# Antibody substitutions against a Mesorhizobium LysR-type protein

The target is an HTH lysR-type domain-containing protein from unclassified Mesorhizobium.

Target sequence: MIGPALDIDTVRAFVLVADLRSFTRAAEAMETSQAAVSLKLKRLEERLDCRLLERTPRQVRLSGHGGVFLGRAATA

Starting antibody Fv, numbered sequentially along each chain: VH: QVQLVQSGAEVRKPGASVKVSCKASGDTSNLLVASWVRQAPGQGLEWMGGIIEYYGIINYAQAFQGRVTITANESTSTAYMELSSLRSEDTAIYYCARLKDDIDGLLYWGAGTLVTVSS VL: DIQMTQSPSTLSASIGDRVTITCRASEGVSNYLAWYQQKPGKAPKLLIYKASTLQSGAPSRFSGSGSGTDFTLTISSLQPDDFATYYCQQNYGSSRTFGGGTKLEIK

Every structure and binding outcome here comes from computation, not measurement.

## Step 1: VH Tyr55

Is binding lost with glutamine in place of VH Tyr55? Yes, predicted binding declines. Tyrosine lies against target Phe23, Ser38, Leu41, Glu45 and Leu53, and hydrogen-bonds to Glu45 and the backbone of Leu41 and Lys42. Glutamine cannot be placed reliably, but probably covers less of this broad surface than a ring does. Tyrosine stays.

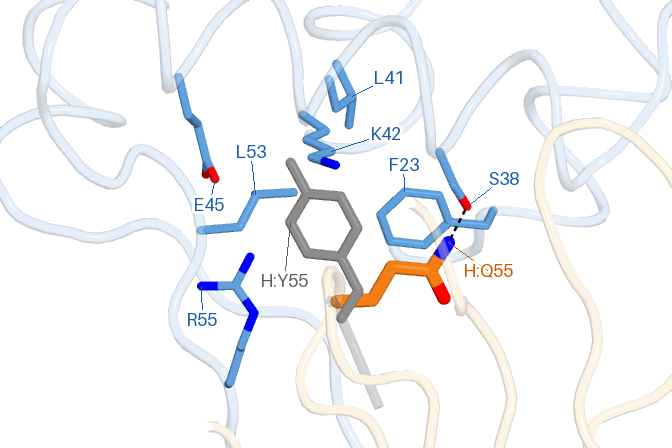
Glutamine (orange) replaces VH Tyr55 (gray), with target residues including Phe23, Leu41 and Glu45 in blue. Dashes in these pictures mark polar contacts in a single prediction; some don't hold up in repeat predictions, and the text doesn't count them.

## Step 2: VL Tyr32

Is complex formation favoured or disfavoured by aspartate in place of VL Tyr32? Neither; the prediction hardly moves. Tyrosine hydrogen-bonds to target Thr32 and rests against it and Ser33, whereas aspartate only grazes this loop. The ring's contacts appear dispensable, though the running best is unchanged.

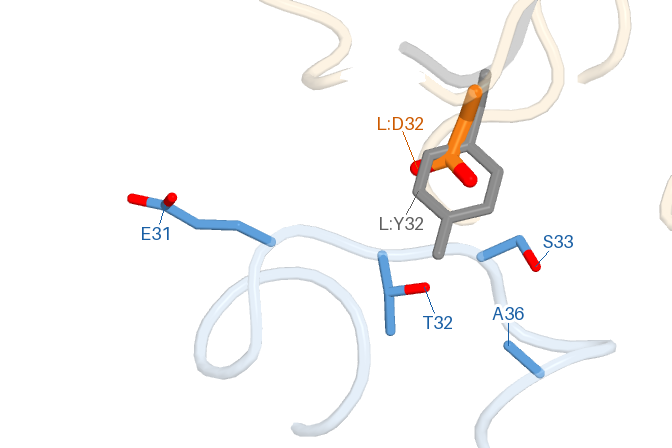
Aspartate replaces VL Tyr32 near target Glu31, Thr32 and Ser33.

## Step 3: VL Ser94

Is glutamine in place of VL Ser94 beneficial, detrimental or neutral? Neutral, as modelled. The side chain's contact shifts from target Gln34 to Thr24, and VH Ile52 gains target Ala35. Meanwhile, VL Tyr32 loses target Ser33, and VL Gly93 loses its backbone hydrogen bonds to target Thr32 and Gln34. Gains and losses may cancel, and serine stays.

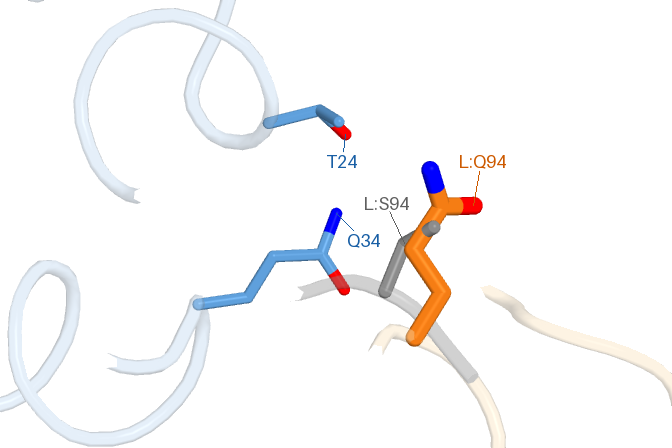
Glutamine replaces VL Ser94 near target Thr24 and Gln34.

## Step 4: VH Asn59

With leucine in place of VH Asn59, how would the binder fare? Likely far worse than the running best. Asparagine only brushes target Gln34, and leucine's position is uncertain, so these contacts do not explain so large a drop. Asparagine is retained.

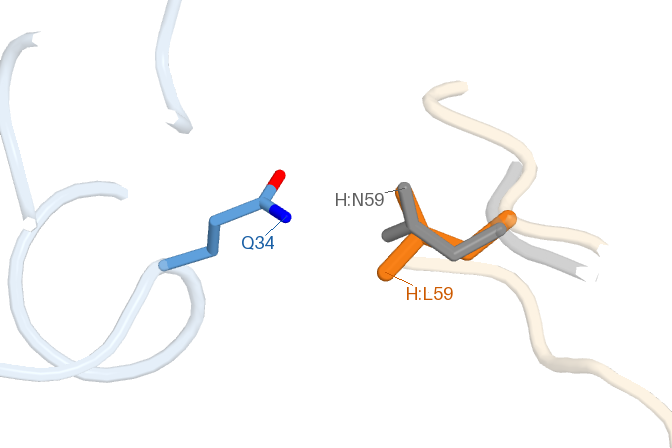
Leucine replaces VH Asn59 near target Gln34.

## Step 5: VH Ile52

Does binding suffer with tyrosine in place of VH Ile52? Yes, predicted binding falls sharply. Isoleucine sits against Gln34 and Ser38 on a target helix. Tyrosine has no dependable modelled position, and its larger ring may not fit so close to that helix. Isoleucine stays.

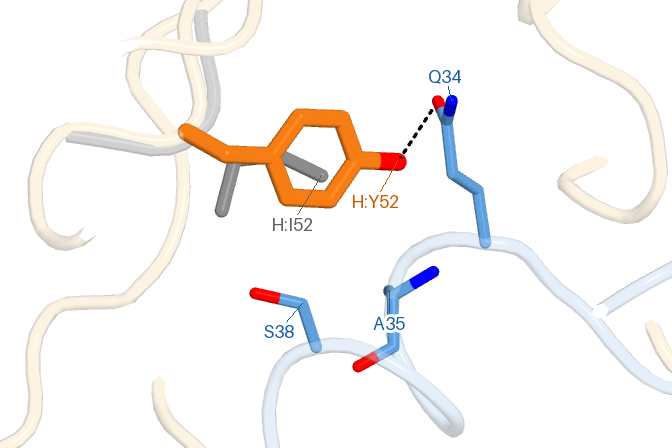
Tyrosine replaces VH Ile52 near target Gln34, Ala35 and Ser38.

## Step 6: VH Gly56

Does isoleucine in place of VH Gly56 favour or disfavour the complex? The prediction favours it. Glycine scarcely reaches target Arg55 and Pro57, while isoleucine leans on Arg55. A nonpolar side chain plausibly fills space between CDR-H2 and this target loop. The substitution joins the running best.

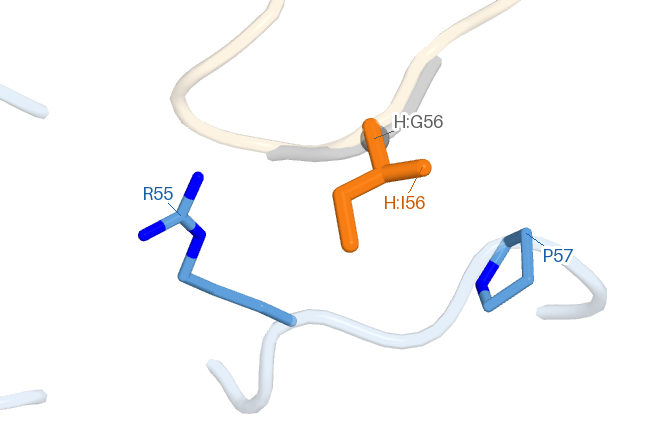
Isoleucine replaces VH Gly56 near target Arg55 and Pro57.

## Step 7: VH Asn59

Is tyrosine in place of VH Asn59 helpful, harmful or neutral? Very harmful, by prediction. In the running best, asparagine now hydrogen-bonds to target Gln34; tyrosine's placement is unresolved. Since leucine also fares badly, the site seems to need a compact polar group. Asparagine stays.

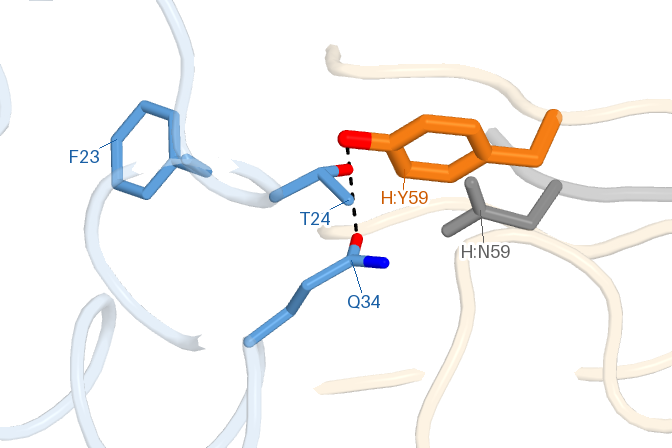
Tyrosine replaces VH Asn59 near target Phe23, Thr24 and Gln34.

## Step 8: VH Asp101

How would a binder with glutamate in place of VH Asp101 compare with the running best? It would likely do better. Both residues touch target Leu39, but glutamate adds salt bridges to target Lys42 and Arg43. Its extra methylene probably brings the negative charge within reach of that pair. Although VH Leu32 loses contact with target Leu39, glutamate is carried forward.

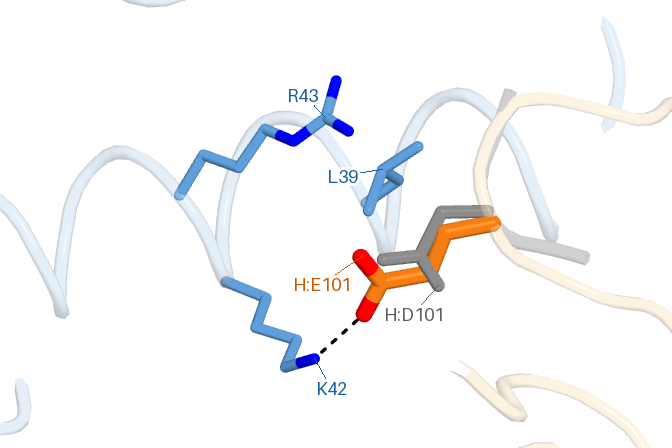
Glutamate replaces VH Asp101 near target Leu39, Lys42 and Arg43.

## Step 9: VH Ile56

Is binding lost with valine in place of VH Ile56? No, it is predicted to hold. Isoleucine now touches target Arg55 and Pro57, and valine keeps only Pro57. A smaller branched side chain apparently suffices against this loop, but isoleucine remains.

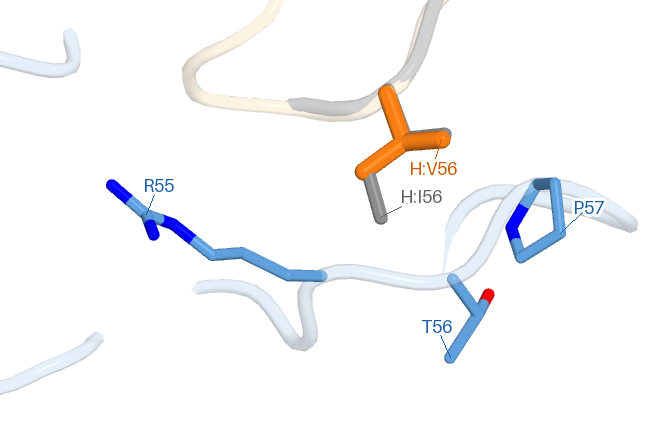
Valine replaces VH Ile56 near target Arg55, Thr56 and Pro57.

## Step 10: VH Tyr55

Is complex formation favoured or disfavoured by phenylalanine in place of VH Tyr55? Favoured, in the model. Tyrosine's hydrogen bonds disappear, yet the ring keeps its packing partners and adds target Lys42 and Arg55. VH Tyr54 trades packing against target Arg51 for Arg55, which loses its hydrogen bond with VH Glu53 and its salt bridge with VH Glu74.

The ring seems to matter more than the hydroxyl, whose bonds may not repay the cost of burying it. Phenylalanine is adopted.

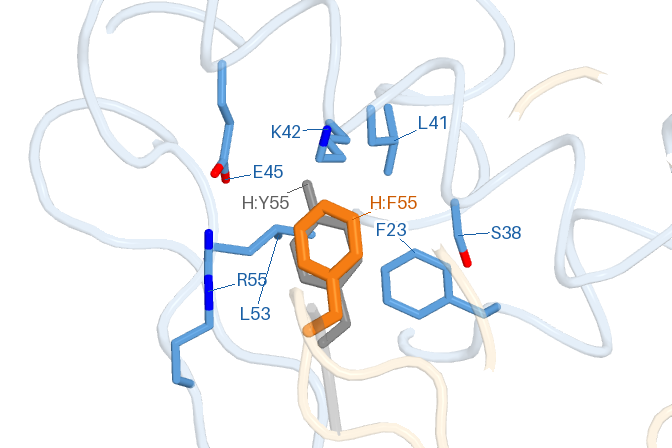
Phenylalanine replaces VH Tyr55 near target Phe23, Leu41, Lys42 and Arg55.

## Step 11: VL Tyr92

Is phenylalanine in place of VL Tyr92 beneficial, detrimental or neutral? The computed effect is neutral. Either ring rests on target Glu31 and Thr32, suggesting that the hydroxyl adds little in this design. Tyrosine stays.

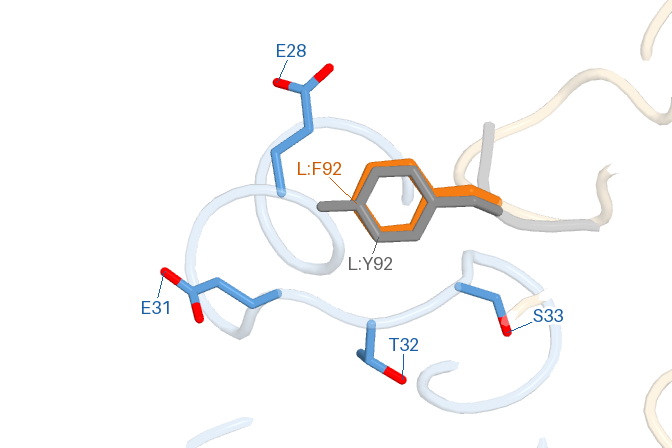
Phenylalanine replaces VL Tyr92 near target Glu28, Glu31 and Thr32.

## Step 12: VL Tyr32

Were the binder to carry phenylalanine in place of VL Tyr32, how would it fare? Likely on par with the running best. The ring still meets target Thr32 and Ser33, and the lost hydrogen bond to Thr32 seems to cost little. The substitution is not kept.

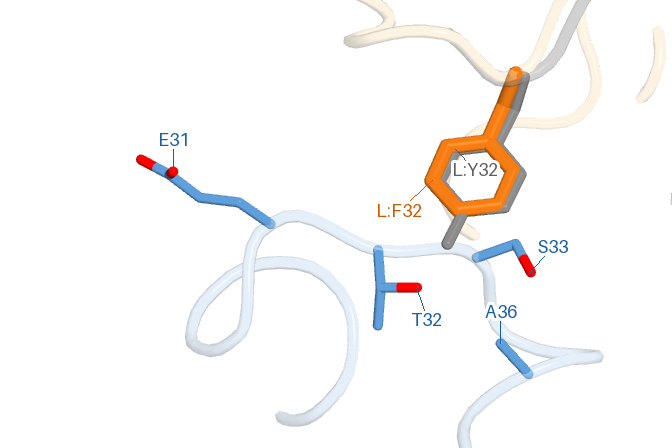
Phenylalanine replaces VL Tyr32 near target Thr32 and Ser33.

## Step 13: VL Ser30

Does binding weaken with alanine in place of VL Ser30? No, predicted binding is preserved. Serine only skims target Glu31, and alanine makes no lasting contact, so there is probably little to lose at this edge. Serine stays.

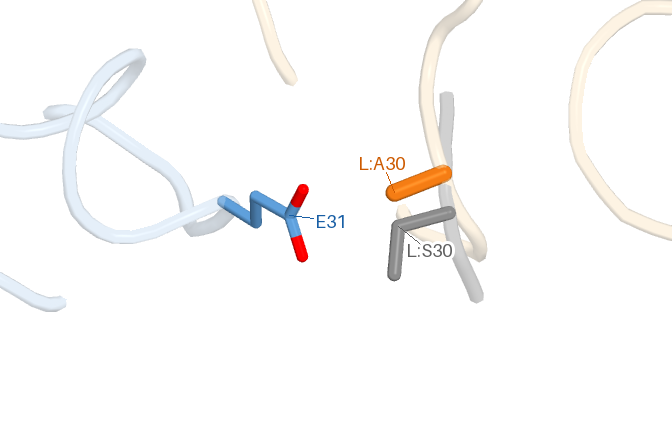
Alanine replaces VL Ser30 near target Glu31.

## Step 14: VL Tyr32

Does asparagine in place of VL Tyr32 favour or disfavour the complex? It is predicted to favour it. Asparagine still touches target Thr32, gives up Ser33, and hydrogen-bonds to the Glu31 backbone instead of Thr32. Further hydrogen bonds link VH Asp104 to target Ser33, VL Tyr92 to the target Glu28 backbone, and the backbones of VL Gly93 and target Thr32. VL Tyr92 stops packing against target Thr32.

A short amide can donate a hydrogen bond, unlike aspartate or phenylalanine, and may let its neighbours settle closer than tyrosine does. Asparagine enters the running best.

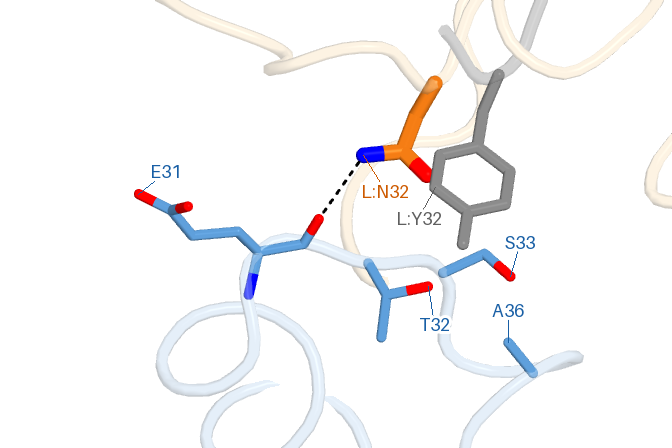
Asparagine replaces VL Tyr32 near target Glu31, Thr32 and Ser33.

## Step 15: VH Phe55

Is isoleucine in place of VH Phe55 helpful, harmful or neutral? Harmful, as computed. Isoleucine keeps target Phe23 and Ser38 but loses Leu41, Lys42, Glu45, Leu53 and Arg55. VH Leu32 and Ile52 also lose target Leu39 and Ser38 respectively, while VL Ser94 gains target Gln34. Hydrophobicity alone seems insufficient without a ring's reach. Phenylalanine stays.

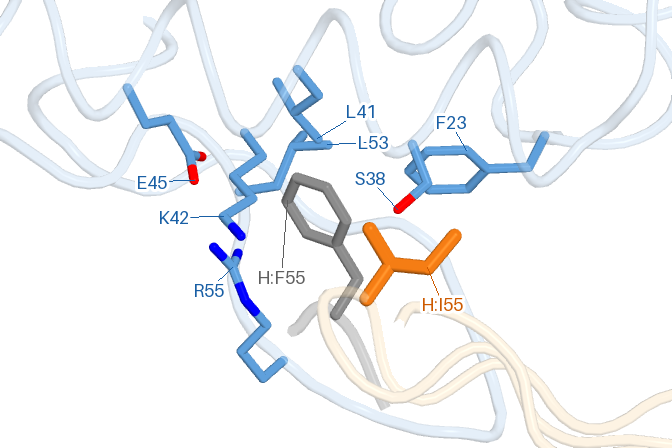
Isoleucine replaces VH Phe55 near target Phe23, Ser38, Leu41 and Leu53.

## Step 16: VH Ile57

How would the binder fare with valine in place of VH Ile57? Likely about as well as the running best. Both touch target Phe23, so isoleucine's extra carbon appears unnecessary. VH Leu99 gains contact with target Ala35, without a net benefit. Isoleucine is retained.

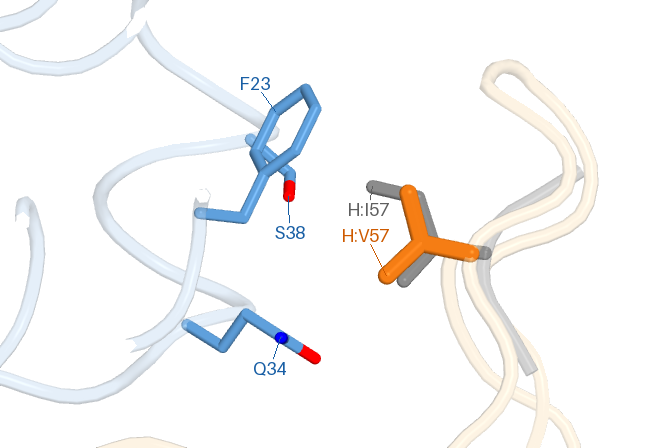
Valine replaces VH Ile57 near target Phe23, Gln34 and Ser38.

## Step 17: VH Leu99

Is binding lost with methionine in place of VH Leu99? No, modelled binding is much the same. Flexible methionine settles against target Ala35, which leucine hardly reaches, but that contact may be too small to matter. Leucine stays.

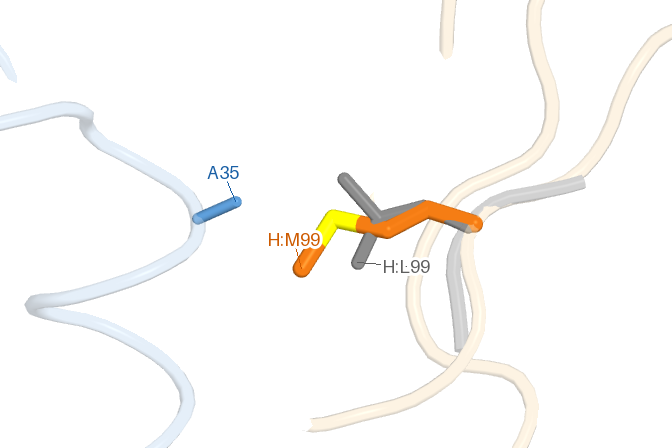
Methionine replaces VH Leu99 near target Ala35.

## What this target wants

The overall best design carries VH Phe55, Ile56 and Glu101 with VL Asn32. It is predicted to bind far better than the start, with a confidently modelled interface.

Final sequence: VH: QVQLVQSGAEVRKPGASVKVSCKASGDTSNLLVASWVRQAPGQGLEWMGGIIEYFIIINYAQAFQGRVTITANESTSTAYMELSSLRSEDTAIYYCARLKEDIDGLLYWGAGTLVTVSS VL: DIQMTQSPSTLSASIGDRVTITCRASEGVSNNLAWYQQKPGKAPKLLIYKASTLQSGAPSRFSGSGSGTDFTLTISSLQPDDFATYYCQQNYGSSRTFGGGTKLEIK

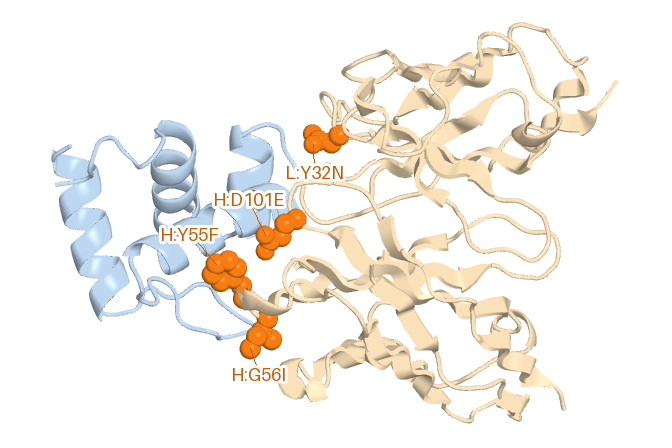
The final complex shows the target in pale blue and the binder in pale orange, with changed side chains as orange spheres.

In CDR-H2, the predictions favour an aromatic ring at VH 55, preferably phenylalanine, spanning the patch around target Phe23, Leu41 and Leu53. Beside it, VH Tyr54 hydrogen-bonds to target Glu45, and either isoleucine or valine serves at VH 56 and 57. In CDR-H3, they favour an acid at VH 101 long enough to reach target Lys42 and Arg43.

Around target residues 31 to 34, they favour hydrogen bonding, with small amides at VL 32 and VH 59 alongside VL Gly93 and VH Asp104. They weigh against glutamine or isoleucine at VH 55, and most strongly against tyrosine at VH 52 and leucine or tyrosine at VH 59.